The target is a DUF4123 domain-containing protein from Xanthomonas oryzae.

Target sequence: MDMAIADTAPQAMEHGQIQRTCAWIFSNAPVGELARHLATTAIARHLPSHKARWLRYYDPLVADLFWQACAPEQLAYFLRDIACLAYIDRWQTLQVVRPPDSCVPAAALPATAWERLDGIGALNQAWARARCAGMDIAPAQFSAAAAAVQHGCRQGVRPGPGLDLFAWQAVHLGPGFYRHRQVQALLEQVSAGEDYTELANQVDDAHWQGIAMETGKFLAPSTQERMTP

Starting nanobody, numbered sequentially like the target: QVQLQESGGGLVQPGGSLRLSCAASGSISSGSIMGWYRQAPGKQREQVATILYNGNANYADSVKGRFTISRDNAKNTVYLQMNSLKPEDTAVYYCNALLFTYRLRLTDSWGQGTQVTVSS

Predicted complex (target, then binder):
Amino acid sequence: MDMAIADTAPQAMEHGQIQRTCAWIFSNAPVGELARHLATTAIARHLPSHKARWLRYYDPLVADLFWQACAPEQLAYFLRDIACLAYIDRWQTLQVVRPPDSCVPAAALPATAWERLDGIGALNQAWARARCAGMDIAPAQFSAAAAAVQHGCRQGVRPGPGLDLFAWQAVHLGPGFYRHRQVQALLEQVSAGEDYTELANQVDDAHWQGIAMETGKFLAPSTQERMTP
Amino acid sequence: QVQLQESGGGLVQPGGSLRLSCAASGSISSGSIMGWYRQAPGKQREQVATILYNGNANYADSVKGRFTISRDNAKNTVYLQMNSLKPEDTAVYYCNALLFTYRLRLTDSWGQGTQVTVSS
């Protein structure tokens, strides 16, 4: 089995905790064919805007959220002729992504995938702020925050300051914050066309602190939840 | 609005100890960076110690081994245990809290200061 590897570790050490090295790709395909594949698949049509977008699915700051957004059809498409793709995630853990055994490839990302991908920038800013303050965020809690941001996007929270705020609240208040009745009321107004930033800023910090106390801050997706009082 | 209330300053002899406390009130979020700064007459304010939400602390070289910063997140209070005090530690000590609010607003809050005087 011939393997082509893009080593990312030396670049991560050069920039301290900032990881610039992308991924390792294991394949029997010639490196030239892999390079053309990466170049071709890195451009996708963004369904909501119909504009071309760069998909940096080999970037560690994108990879964990991107691969979570893929259905088996997209995995088959992006990992065509690739045995596995490996990367070091933001928790310094080796992650391996494999194509499915049998699946018809589909290049088009569904709207639900774009909802998750459009939140990556906001989530990464929230992550950085949390780390700088010494908030320790487990992988499961961050994944739940990504799902919360996807929900906000679906409700009409737009990219920019509104989504930045929503992502911060998902990380800071807890990924379940949006299920609180007061936040649901805000999101209903967002669905009707109101701006999330404007609405959320009218709720003072004491009320937001109350919401945080009622909803719990960190939920593990792999943990069985008991919702009964 | 975060409000900071310092206490524990005073007059002490060289070699003595003091414990400063700073209670934060108002809508303070869990992601705060808290610390102690000091300003001697005619000098610029300087960092003494900072502490992250998870307890990670940093100290100025002039106080390492003598001062200990700690925090109680449940009470939103930060402490500075100052041992082996020297005359050069004489200054007004200010508590600081730096945080993003629940509405993603950066706040940089300062206490009124508490005087520490190390003299016989």

All structures and binding effects described here are computed, and none has been tested experimentally.

## Variant 1: G26L + S27Q + T101H

In the binder's CDR1, Gly26 grazes target Gln209, while Ser27 rests on Asp205 and hydrogen-bonds to the Ala206 backbone. In CDR3, Thr101 lies against target Asp205 and bonds through its backbone to Trp168.

The triple variant is predicted to bind the target worse. His101 adds a hydrogen bond to Asp205, but Leu26 finds no stable partner and Gln27 only brushes Gln209. The CDR1 losses may outweigh gains here and elsewhere.

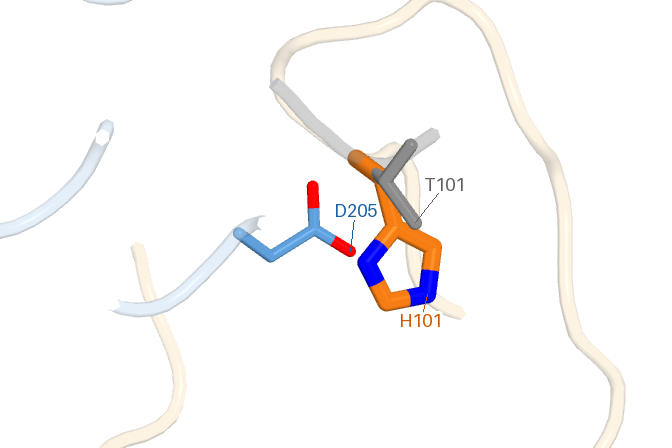
T101H beside target Asp205, with the old side chain gray, the new one orange and the target blue. Here and below, any dashes link polar atoms that lie close in one sampled model; the text counts only contacts that most of the models share.

## Variant 2: T101N + R105H

Binder Thr101 contacts target Trp168 and Asp205, whereas Arg105 only skims Asn201.

The pair likely leaves complex formation about the same, and the parent sequence is kept. Asn101 preserves the contacts and adds a hydrogen bond to Asp205, while His105 remains peripheral. The new bond may merely replace one with water.

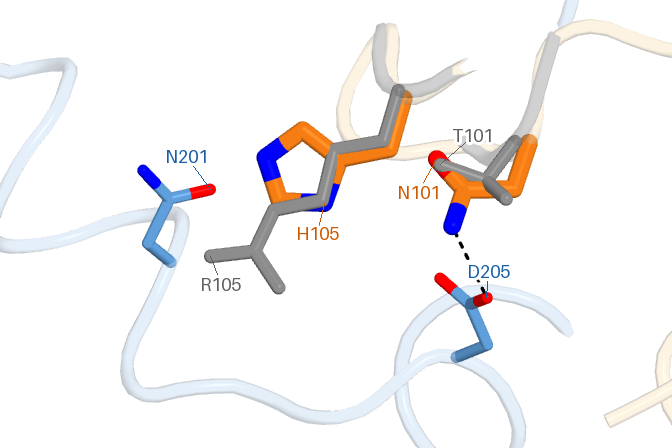
T101N + R105H with target Asn201 and Asp205.

## Variant 3: S27A + I28F + N54S

Binder Ser27 engages target Asp205 and Ala206, and Ile28 grazes Gln209. In CDR2, Asn54 sits against target Gly134, bonding to its backbone through both main chain and side chain.

These mutations yield a binder expected to grip less firmly than the parent sequence. Ala27 and Ser54 both lose side-chain hydrogen bonds, a plausible cause, and Phe28 gains nothing from its bulk.

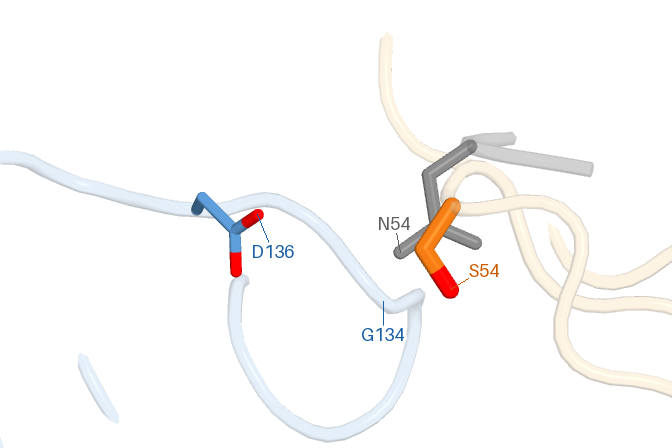
N54S near target Gly134 and Asp136.

## Variant 4: S32G + I33L + F100L

Binder Ser32 lightly touches target Ala133, Ile33 packs against it, and Phe100 lies on Arg129 and Trp168.

The variant binds worse in the model. Gly32 gains a backbone bond to Ala133, but Leu33 and binder Tyr53 lose their hold on that residue. Leu100 no longer reaches Arg129, and binder Leu104 leaves Asp164. An aromatic ring probably spans Arg129 and Trp168 better, although the change at 33 may also matter.

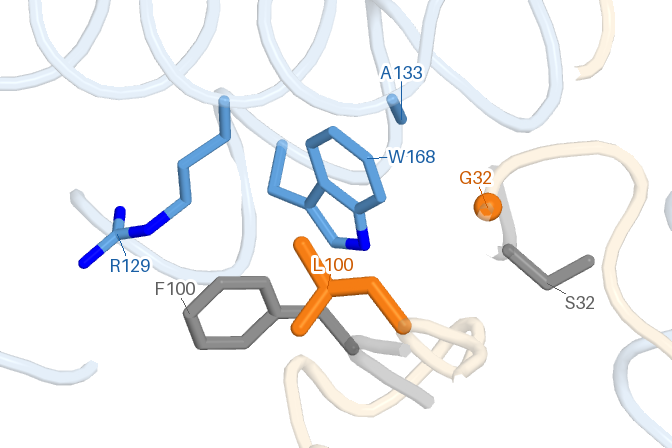
F100L + S32G with target Arg129, Ala133 and Trp168.

## Variant 5: S30N + N58D + F100Y

Binder Ser30 brushes target Met135 and His172, Asn58 has no lasting contact, and Phe100 meets Arg129 and Trp168.

The combination likely favors complex formation and becomes the parent sequence. Tyr100 keeps the aromatic packing, Asn30 remains marginal and Asp58 stays unengaged, while binder Ser27 loosens from Asp205. The contacts do not explain the gain.

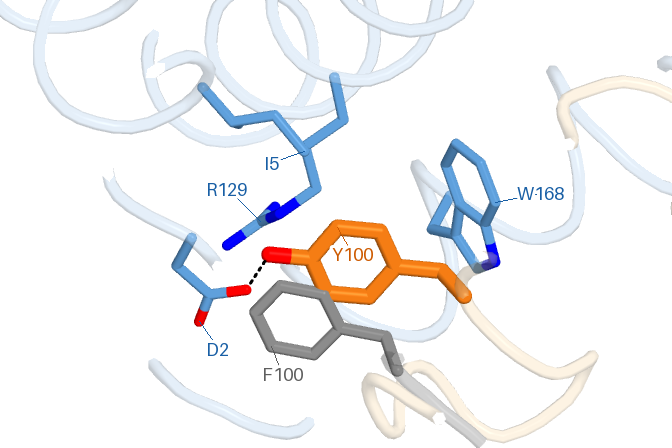
F100Y with target Asp2, Ile5, Arg129 and Trp168.

## Variant 6: S27E + T101L + Y102S

Binder Ser27 now only skirts target Asp205, Ala206 and Gln209, and Thr101 touches Trp168 and Asp205. Tyr102 nestles among target His172, Leu173, Trp208, Gln209 and Ala212, with a backbone bond to Gln169.

The resulting binder is predicted to grip far less firmly than the parent sequence, and no reliable complex emerges. Serine would leave the Tyr102 pocket largely empty, while Glu27 and Leu101 would put negative charge and a nonpolar group beside Asp205.

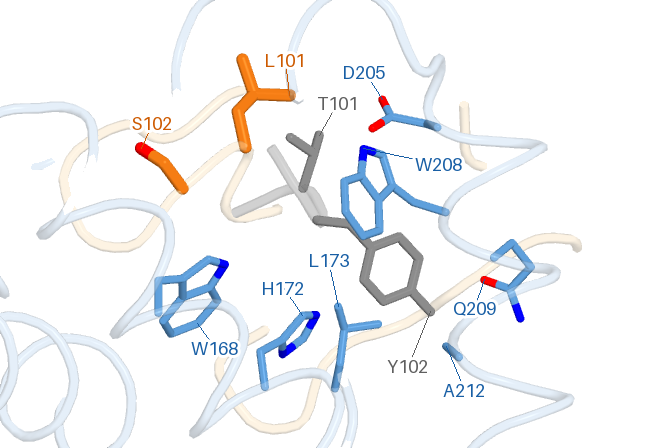
Y102S + T101L laid onto the parent pose, with target Trp168, His172, Leu173, Asp205 and Trp208.

## Variant 7: Y100Q + Y102R + L104H

Binder Tyr100 covers target Arg129 and Trp168, Tyr102 fills the pocket between His172 and Trp208, and Leu104 contacts Arg129, Asp164, Leu165 and Trp168.

This variant is predicted to bind far worse, and its placement is uncertain. Making all three side chains more polar probably strips CDR3 of its hydrophobic anchoring, though their separate effects are unknown.

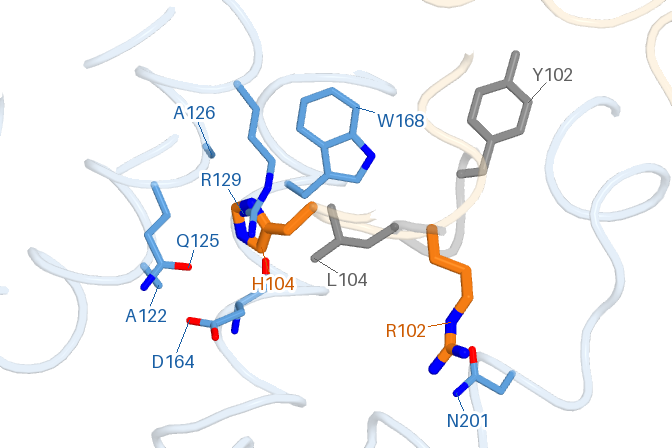
Y102R + L104H laid onto the parent pose, with target residues including Arg129, Asp164 and Trp168.

## Variant 8: N30S + Y100R + R105K

Binder Asn30 grazes target Met135 and His172, Tyr100 rests on Arg129 and Trp168, and Arg105 skims Asn201.

The set likely disfavors complex formation strongly, leaving no dependable pose. Ser30 restores the starting residue and Lys105 conserves charge, so suspicion falls on Arg100, which removes the ring and brings positive charge toward target Arg129.

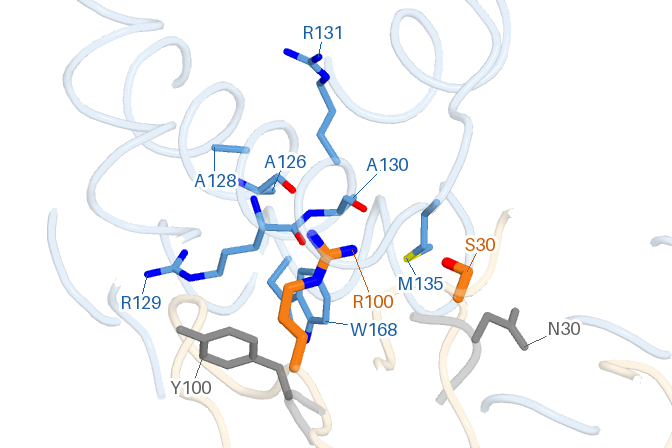
Y100R + N30S laid onto the parent pose, with target residues including Arg129, Met135 and Trp168.

## Variant 9: G31R + I33Y + L106F

Binder Gly31 lightly touches target Ala133, Met135 and His172. Ile33 packs against Ala133, and Leu106 has no regular partner.

These mutations yield a binder whose modeled grip is much weaker than that of the parent sequence, with no trustworthy docking arrangement. Large side chains at 31 and 33 may crowd the surface around Ala133.

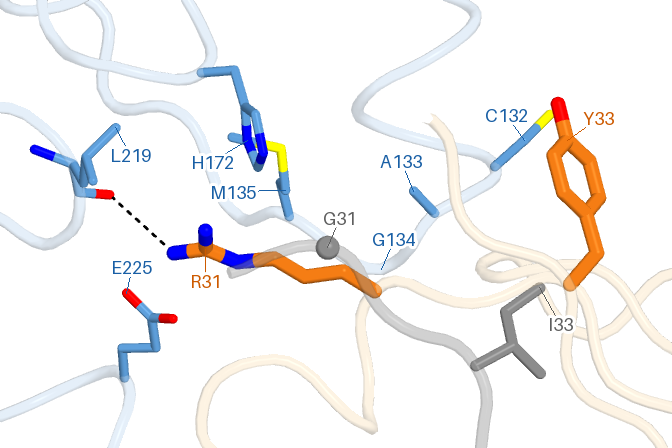
G31R + I33Y with target residues including Ala133, Gly134, Met135 and His172.

## Variant 10: N30S + T101S + Y102F

Binder Asn30 borders target Met135 and His172, Thr101 meets Trp168 and Asp205, and Tyr102 occupies its pocket beside Trp208.

The variant is predicted to bind about as well, so the parent sequence stands. Phe102 reproduces the tyrosine's contacts, suggesting that the ring matters more than the hydroxyl. Ser30 stays marginal, and Ser101 keeps its backbone bond but releases Asp205, while binder Ser27 re-engages Asp205 and Ala206.

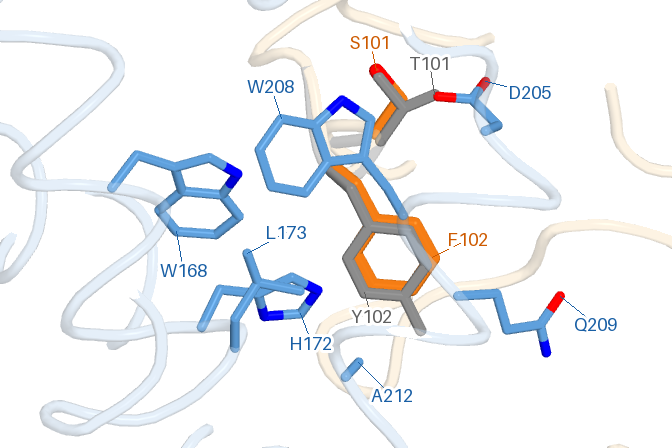
Y102F + T101S with target residues including His172, Leu173, Asp205 and Trp208.

## Variant 11: N30R + I33V + T107I

Binder Asn30 makes only glancing contact with target Met135 and His172, Ile33 leans on Ala133, and Thr107 has no steady partner.

The combination likely favors complex formation and is carried forward. Arg30 packs against Met135 and His172 and hydrogen-bonds to the backbone of Val171 and His172. Val33 retains Ala133, and Ile107 remains unengaged. Arginine's long reach and hydrogen-bond donors offer the likeliest explanation, though its effect is not isolated.

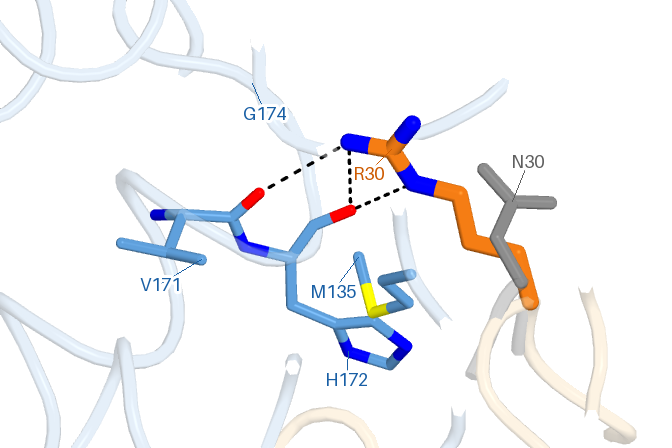
N30R with target Met135, Val171, His172 and Gly174.

## Variant 12: T101S + L104F

Binder Thr101 contacts target Trp168 and Asp205, and Leu104 sits among Arg129, Asp164, Leu165 and Trp168.

The pair yields a binder expected to hold less firmly than the parent sequence. Ser101 again releases Asp205, while Phe104 keeps the leucine's partners and adds Gln125. Because Ser101 appeared tolerable in variant 10, the ring may fit poorly despite touching more of the target.

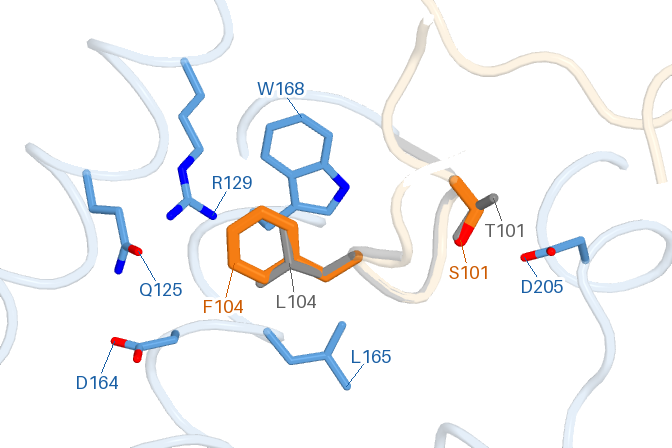
L104F + T101S with target Gln125, Arg129, Asp164, Leu165, Trp168 and Asp205.

## Variant 13: R30E + Y53R

Binder Arg30 engages target Met135, Val171 and His172. Tyr53 lies against target Gly134 and shares a backbone bond with Ala133.

The double variant is predicted to bind worse. Glu30 retains only His172 packing, and Arg53 keeps the backbone bond but loses Gly134. Glutamate cannot donate hydrogen bonds to backbone carbonyls as arginine can, which may explain part of the decline.

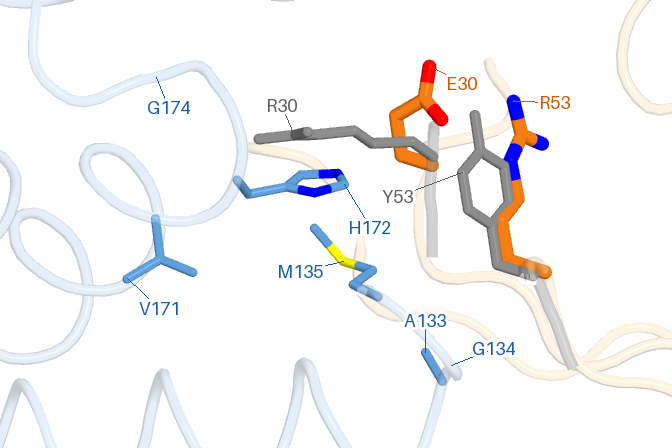
R30E + Y53R with target residues including Ala133, Gly134, Val171 and His172.

## Variant 14: L98R + L99F

Binder Leu98 and Leu99, near the start of CDR3, make no persistent target contact.

The pair likely favors complex formation and is retained. Neither new residue engages the target, and binder Ser27, Ser29 and Arg30 lose some packing. The contacts leave the gain unexplained, although an effect on loop shape is possible.

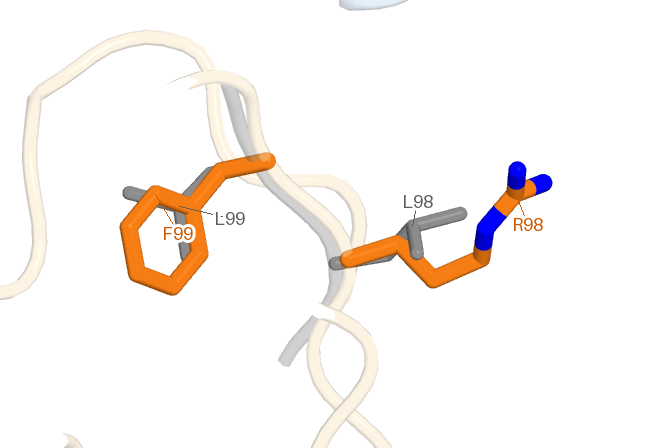
L98R + L99F, with no target residue close enough to be drawn.

## What the predictions favor

Variant 14 is the best design, predicted to bind far better than the start. It carries S30R + I33V + N58D + L98R + L99F + F100Y + T107I.

Final sequence: QVQLQESGGGLVQPGGSLRLSCAASGSISRGSVMGWYRQAPGKQREQVATILYNGNADYADSVKGRFTISRDNAKNTVYLQMNSLKPEDTAVYYCNARFYTYRLRLIDSWGQGTQVTVSS

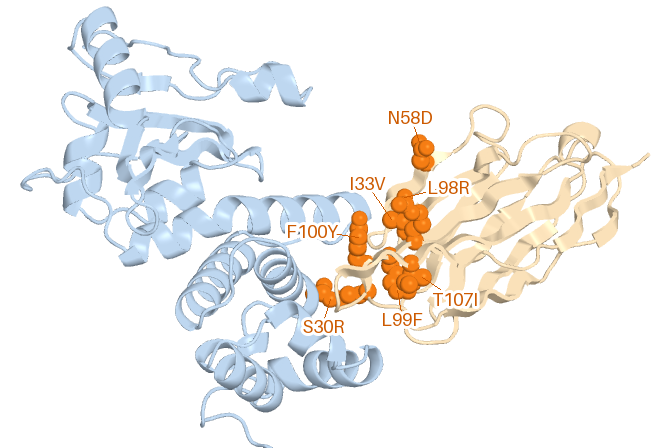
The final complex, with the target pale blue, the binder pale orange and side chains that differ from the start as orange spheres.

The modeled interface rests mainly on binder positions 100 to 104. The predictions favor an aromatic ring at 100 against target Arg129 and Trp168, a modest polar residue at 101 beside Asp205, tyrosine or phenylalanine at 102 between His172 and Trp208, and leucine at 104 against Leu165 and Trp168. Binder Arg103 forms a salt bridge with target Asp205, though no variant tests its importance.

Supporting contacts come from binder Arg30 bonding to the target His172 backbone, valine or isoleucine at 33 against Ala133, and Leu52, Tyr53 and Asn54 along target residues 133 to 136. With the caveat that mutations are always combined, the models argue against replacing the rings at 100 and 102 with small or charged residues, adding bulk at 31, 33 or 104, and placing acidic side chains at 27 or 30.